The starting design was a nanobody that rested all three binding loops against helices and an adjoining loop of its target, an HdeA/HdeB family protein from Thauera. All structures and binding outcomes here were predicted from modeled complexes, not measured.

Target sequence: MKIRPFVCSLALCLGLSAPNAGAEPAQGDEMERARCSGIIDLFVAADPALEKDEQALAAAQDRAYVFLMWAHGYLSGRDGIDFARRPLNQDGITALVGEIYAVCRNDEARLFLDAVKEIR

Starting nanobody: QGQLVESGGGLVQPGGSLRLSCADAGDISSIIYMAWYRQAPGKERELVARIDIRGRINYADFVKGRFTISRDNAKSTLYLQMNSLKPEDTAMYYCARRDYRRLSKIYWGQGTRVTVSA

Folding the sequences together gives this model.
């Protein structure tokens, strides 16, 4: 007669019961988890025609710049460095924003990192 | 880029209503936002209402629920329904478009005049 009365892994039964004391998620994984919907929201928030609070605008622009530089670096690594094709100036960054809008509008639920792979 | 053409302005008495229209020949798929601005004589142009790429709407504080912005994508037309009009609403009203294909530029219409007087 075999008794299996409480074969419960003590680690699973004890579980990690860490209370969420209102701490925000770690900022370091924002790029990995960012969805196109959030990127579109960020680009709207970074538009000086829409946001009049100078501090909020600057914060949104700083965040947007992180995503743009990552995307530029990824595309340069994929396609080869070519600043005539993708300048690192205002015109080039503006063009990149437009390309990200274009791919992100196709499926706003997908990850930003996946959408950038579709930029030609 | 497509031209913006406003219509629907006119002379109304206080408490009256007007509906402004903005015909937009541009590609709707590239709109980041469209907006209504107004400019009274001697004043700077100011935002009235904005509708963005997600359909989210923002109104200036002075609107106080009296105006409604909307867009009919099938007709490529932006609207501003203005109710409970006051003399201080007297201004030229302009349609504006921001497009992700030309992010350095805001496209403006020529405006339509709204006059609210007894």

Residues are numbered sequentially along each chain, not by an antibody scheme. In the binder's CDR1 loop, Ile32 lay against target Tyr101, and Tyr33 against target Ala49 and Leu50. In CDR2, Arg54 formed salt bridges with target Asp41 and Glu108. In CDR3, Tyr100 and Leu103 covered a target helix from Thr94 to Ala102. Each round applied several swaps to the incumbent, the best binder so far.

Round 1 combined Ile32Phe and Tyr100Gln. Both old residues touched target Tyr101, and Tyr100 also reached target Ala102. Benchmarked against the incumbent, the variant ranked far lower for predicted binding. No reliable pose emerged; phenylalanine may have crowded the site, or glutamine left it poorly covered.

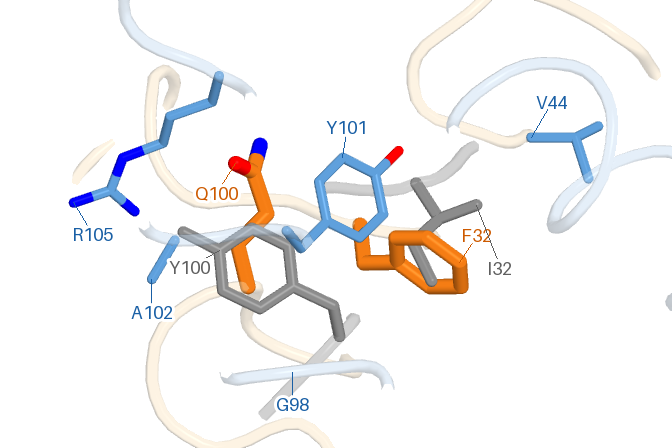
Tyr100Gln and Ile32Phe near target Tyr101 and Ala102, with old side chains gray, new ones orange and target residues blue. The close-ups each come from a single predicted structure, whose polar contacts are dashed; the text follows the consensus of the predictions, so the two can differ.

Round 2 made Arg54Asn, Tyr100Val and Leu103Phe, changing the arginine that bridged target Asp41 and Glu108 and both helix-covering CDR3 residues. The predicted effect was a large loss of binding. The binder could not be placed with confidence. Short, neutral asparagine cannot form salt bridges, a plausible cost, although the other swaps may have contributed.

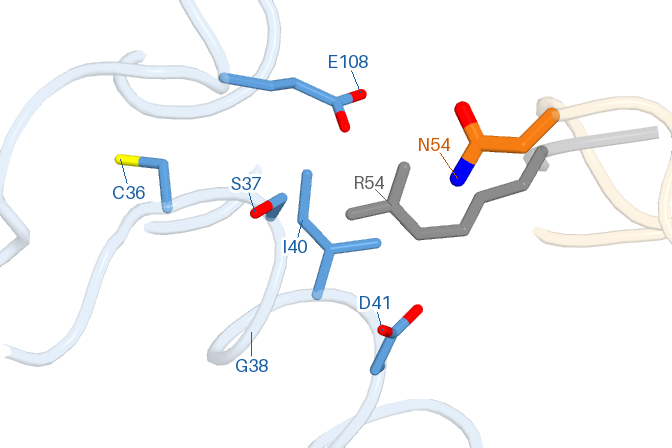
Arg54Asn, laid onto the earlier pose, near target Ser37, Asp41 and Glu108.

Round 3 introduced Ile53Leu, Arg56Lys and Ser104Asp. Ile53 had leaned on target Tyr101 and Arg105, while Arg56 grazed target Asp41 and Ser104 target Thr94. With these swaps, binding was expected to stay about the same, and the incumbent remained. Leu53 kept only Arg105, Lys56 paired with Asp41, and Asp104 had no steady partner. Gains and losses may have canceled.

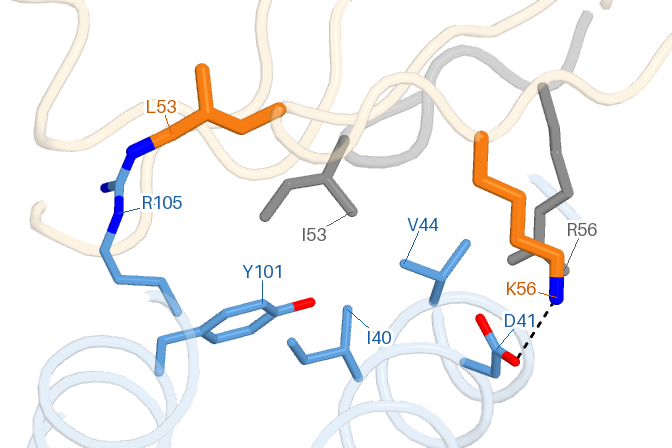
Ile53Leu and Arg56Lys near target Asp41, Tyr101 and Arg105.

Round 4 tried Arg50Ala, Tyr100Trp and Ile106Lys. Arg50 had touched target Leu50, and Tyr100 target Tyr101 and Ala102; Ile106 had no lasting contact. In the model, the swaps made the binder less sticky. Its pose was uncertain, but alanine may have offered too little surface, or tryptophan too much bulk.

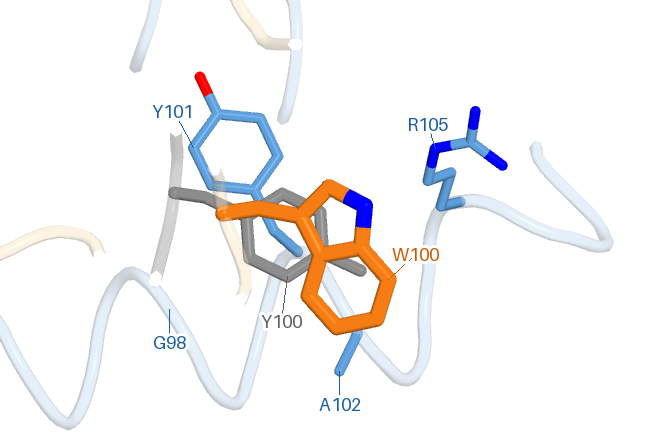
Tyr100Trp near target Gly98, Tyr101 and Ala102.

Round 5 paired Ser29Trp with Ile53Glu. Ser29 had brushed target Arg105, and Ile53 lay against that residue and target Tyr101. Against the incumbent, the variant ranked lower for predicted binding. It gave no dependable pose. Partly burying a charged glutamate may have cost more than a nearby arginine could repay.

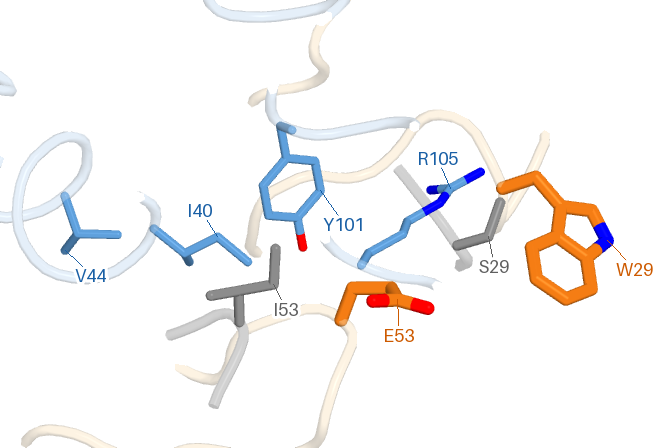
Ile53Glu and Ser29Trp near target Tyr101 and Arg105.

Round 6 combined Tyr33Lys, Ile53Leu and Ser104Ala. Tyr33 had covered target Ala49 and Leu50, Ile53 met target Tyr101 and Arg105, and Ser104 skimmed target Thr94. Their computed effect was to reduce binding. No clear pose resulted. Since Leu53 had been tolerated in round 3, the lost tyrosine ring was the likelier cause.

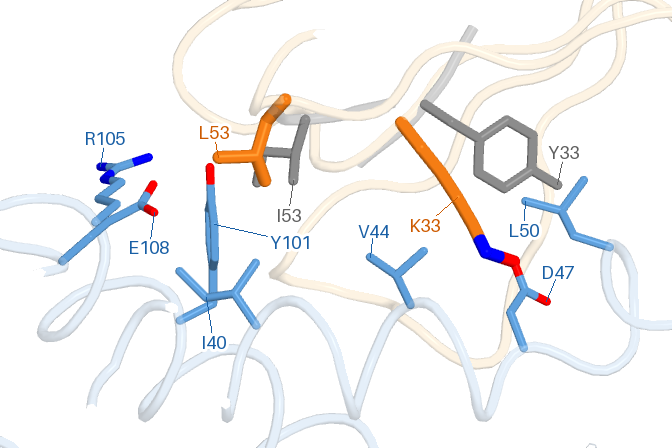
Ile53Leu and Tyr33Lys near target Val44, Asp47 and Leu50.

Round 7 made Ile32Val, Ile53Leu and Ser104Asn. Both isoleucines had touched target Tyr101, and the serine just reached target Thr94. With these swaps, binding was predicted to strengthen, and the variant became the incumbent. Val32 and Asn104 kept their predecessors' contacts, while Leu53 moved onto target Val44. That hydrophobic pairing may have helped, though it was not tested alone.

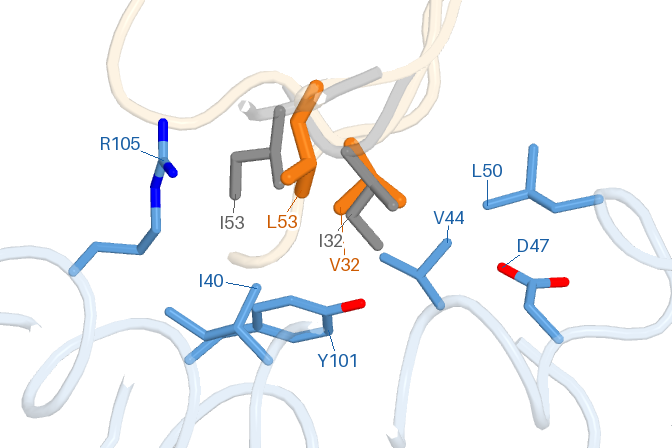
Ile53Leu and Ile32Val near target Val44 and Tyr101.

Round 8 tried Ser29Asp and Arg54Gln. Ser29 had grazed target Arg105; Arg54 bridged target Asp41 and Glu108 and hydrogen-bonded to the target's Ser37 backbone. The swaps left the modeled binder less sticky. In a shifted pose, Asp29 gained a salt bridge to Arg105, and Gln54 hydrogen-bonded to Glu108. The new ion pair apparently could not replace those lost.

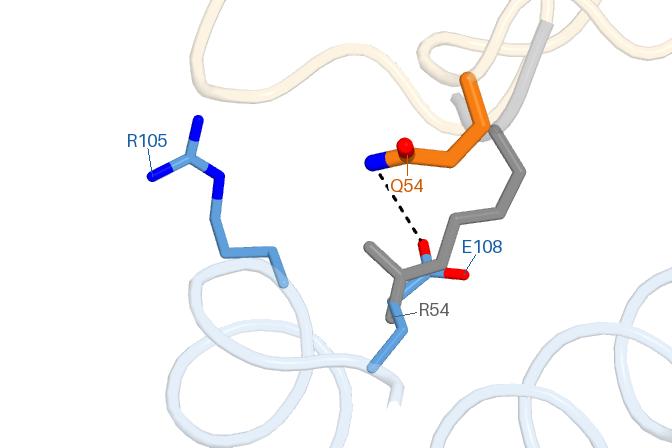
Arg54Gln near target Arg105 and Glu108, with the old binder laid onto the new pose.

Round 9 introduced Val32Ile, Arg56Lys and Arg102Asp. Val32 had rested on target Tyr101, Arg56 brushed target Val44 and Leu50, and Arg102 had no steady partner. Compared with the incumbent, the variant ranked higher for predicted binding and replaced it. Ile32 still met Tyr101, while Lys56 and Asp102 made no lasting contact. Isoleucine may have filled the space better, but the contacts did not explain the gain.

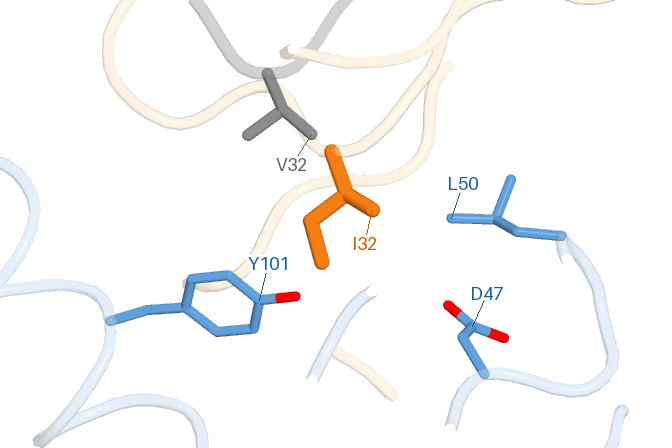
Val32Ile near target Asp47, Leu50 and Tyr101.

Round 10 applied Leu53Ile, Asp102Arg and Asn104Ser. Leu53 had touched target Val44, Asp102 nothing consistently, and Asn104 target Asp91 and Thr94 only lightly. What these reversions did to predicted binding was reduce it. Ile53 traded Val44 for target Arg105, and binder Arg50 came near the like-charged target Lys52. Either change could have hurt.

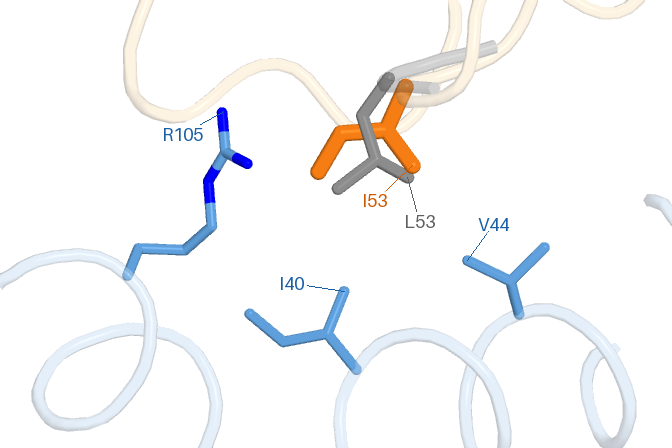
Leu53Ile near target Ile40, Val44 and Arg105.

Round 11 combined Ser29Gly, Asp52Pro and Arg54Lys. Ser29 had skimmed target Arg105, Asp52 touched target Leu50, and Arg54 held target Asp41 and Glu108. With these swaps, binding was expected to weaken greatly. No trustworthy pose emerged. Lysine kept the charge but lacked arginine's broad hydrogen-bonding group, and proline or glycine may have disturbed the loops.

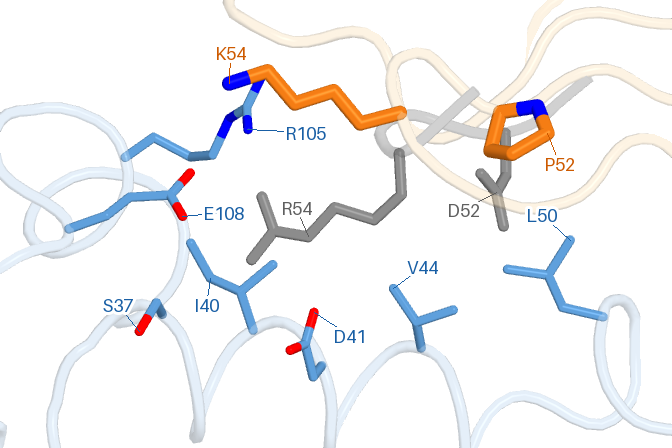
Arg54Lys and Asp52Pro, laid onto the earlier pose, near target Asp41, Leu50 and Glu108.

Round 12 made Ser29Tyr, Tyr33Trp and Leu103Tyr. Ser29 had grazed target Arg105, Tyr33 covered target Ala49 and Leu50, and Leu103 met target Leu10, Thr94 and Val97. The modeled binder was about as sticky as the incumbent, which stayed. As the pose shifted, Tyr29 engaged Arg105 and Trp33 hydrogen-bonded to target Asp47, but contacts with target Leu10 and Val44 disappeared. The larger rings seemed to exchange contacts without net benefit.

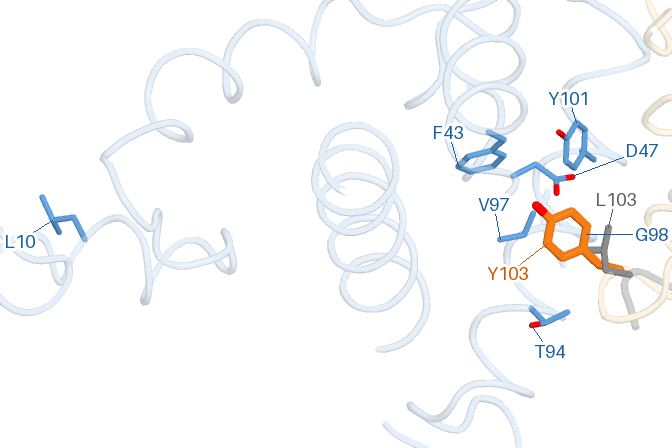
Leu103Tyr near target Leu10, Thr94 and Val97.

Round 13 paired Ile32Val with Lys56Arg. Ile32 had lain against target Tyr101, while Lys56 lacked a steady partner. Benchmarked against the incumbent, the variant ranked far lower for predicted binding. Val32 retained Tyr101 and Arg56 gained a salt bridge to target Asp41, yet the pose shifted and binder Leu53 left target Val44. That lost packing may have mattered, but the contacts did not account for so large a drop.

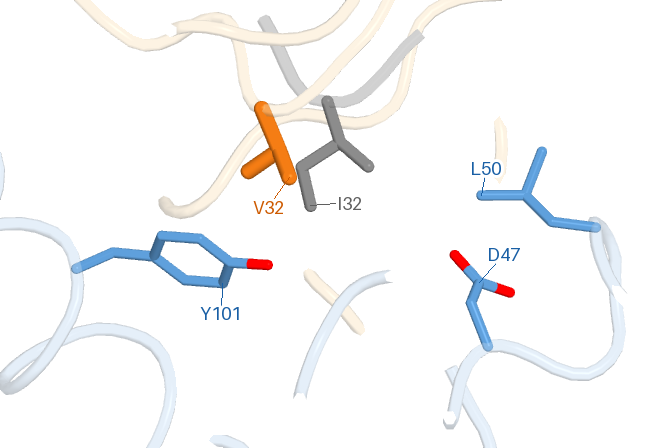
Ile32Val near target Asp47, Leu50 and Tyr101.

Round 14 tried Ile32Val, Asp52Asn and Leu53Ile, at positions touching target Tyr101, Leu50 and Val44, respectively. The computed effect was a steep fall in binding. The pose was unresolved. Each swap was conservative, but together they may have spoiled the fit across neighboring hydrophobic residues.

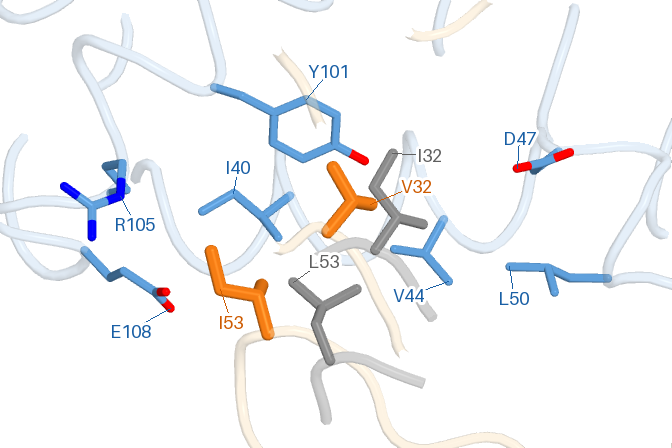
Leu53Ile and Ile32Val near target Val44, Leu50 and Tyr101.

Round 15 introduced Ile32Asn, Leu53Gln and Leu103Gly. Ile32 had met target Tyr101, Leu53 target Val44, and Leu103 target Leu10, Thr94 and Val97. With these swaps, binding was predicted to weaken sharply. No convincing pose was found. Two polar amides and a glycine probably removed too much hydrophobic surface.

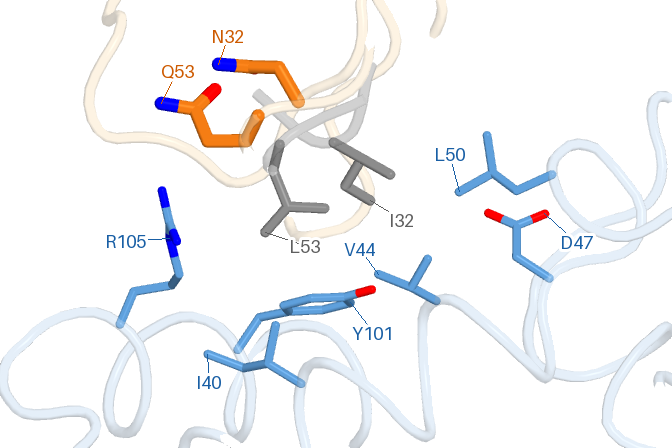
Leu53Gln and Ile32Asn, laid onto the earlier pose, near target Val44 and Tyr101.

Round 16 combined Arg50Phe and Lys56Arg. Arg50 had touched target Leu50 and hydrogen-bonded to the target's Ala49 backbone; Lys56 had no regular contact. The swaps rendered the modeled binder far stickier, and it became the incumbent. In a shifted pose, Phe50 covered target Val44 and Leu50, and Arg56 formed a salt bridge with target Asp41. Binder Tyr33 and Tyr37 gained hydrogen bonds to target Asp47 and the Ala49 backbone, respectively, while binder Leu53 left Val44.

The same salt bridge and hydrogen bonds had appeared in round 13, so they were unlikely to explain the gain alone. Here, however, Ile32 was retained and phenylalanine took over Val44. A nonpolar ring plausibly suited this patch better than arginine, although Phe50 was never introduced by itself.

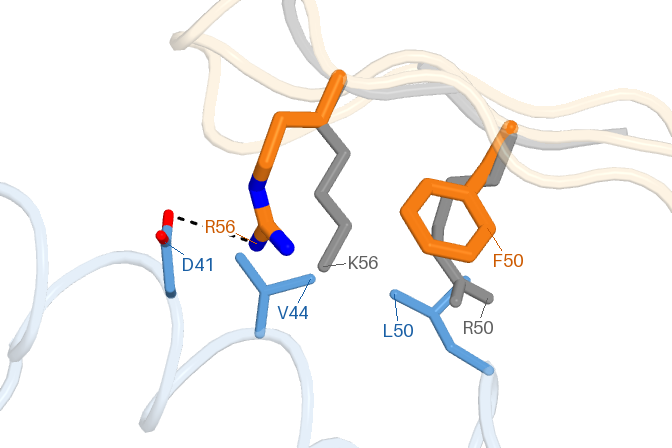
Arg50Phe and Lys56Arg near target Asp41, Val44 and Leu50, with the old binder laid onto the new pose.

Round 17 made Tyr33Ile, Arg54Tyr and Asn104Pro. Tyr33 had hydrogen-bonded to target Asp47 and touched target Leu50, Arg54 bridged target Asp41 and Glu108, and Asn104 brushed target Thr94. Against the incumbent, the variant ranked lower for predicted binding. Ile33 kept only Leu50. Tyr54 packed broadly and hydrogen-bonded to the target's Cys104 backbone, which apparently did not make up for the lost polar contacts with the acids.

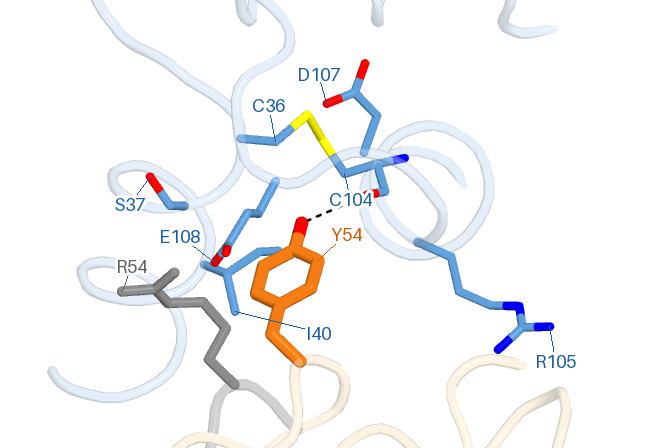
Arg54Tyr near target Ser37, Ile40, Cys104 and Glu108.

Round 18 tried Ser30Asp, Phe50Lys and Arg98Met. Ser30 had grazed target Arg105, Phe50 covered target Val44 and Leu50, and Arg98 paired with target Asp47. The predicted effect was a large reduction in binding. No reliable pose remained. Placing a charge on the hydrophobic patch and removing a salt bridge were both likely costs.

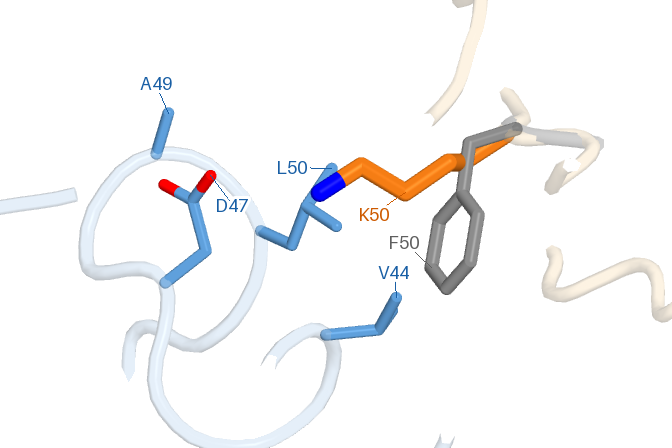
Phe50Lys, laid onto the earlier pose, near target Val44, Asp47 and Leu50.

The best design overall came from round 16. It differed from the start by Arg50Phe, Ile53Leu, Arg102Asp and Ser104Asn, ranked far higher for predicted binding, and had a confidently modeled interface.

Final nanobody: QGQLVESGGGLVQPGGSLRLSCADAGDISSIIYMAWYRQAPGKERELVAFIDLRGRINYADFVKGRFTISRDNAKSTLYLQMNSLKPEDTAMYYCARRDYRDLNKIYWGQGTRVTVSA

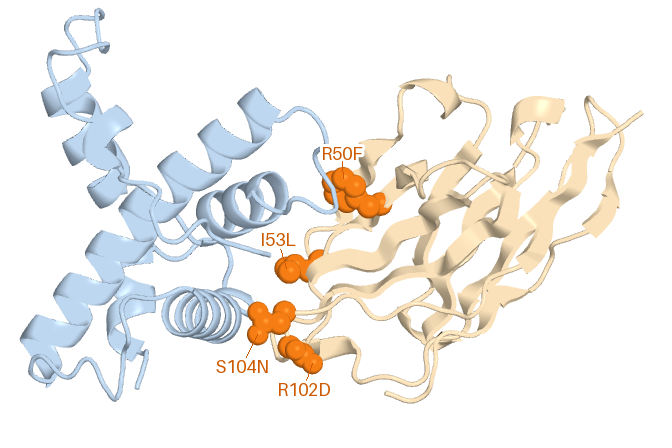
The final complex, with the target pale blue, the binder pale orange and side chains that differ from the start as orange spheres.

Against this target, the predictions favored hydrophobic packing bordered by arginines. The packing came from binder Phe50 on target Val44 and Leu50, Leu53 on target Ile40, Ile32 and Tyr100 on target Tyr101, and Leu103 on target Thr94 and Val97. Binder Arg54 paired with target Asp41 and Glu108, Arg56 with target Asp41, and Arg98 with target Asp47. Binder Tyr33 and framework Tyr37 added hydrogen bonds to the target's loop. Binder positions 102 and 104 showed little direct contact, so their contribution remained unclear.

The predictions disfavored every variant that replaced binder Arg54 or Tyr100, and those that introduced polar or charged residues at binder positions 32, 50 or 53. Because swaps always came in groups, these preferences were inferences. New salt bridges accompanied better, unchanged and worse predicted binding alike, so the results favored adding one only where the existing ion pairs and hydrophobic cover were preserved.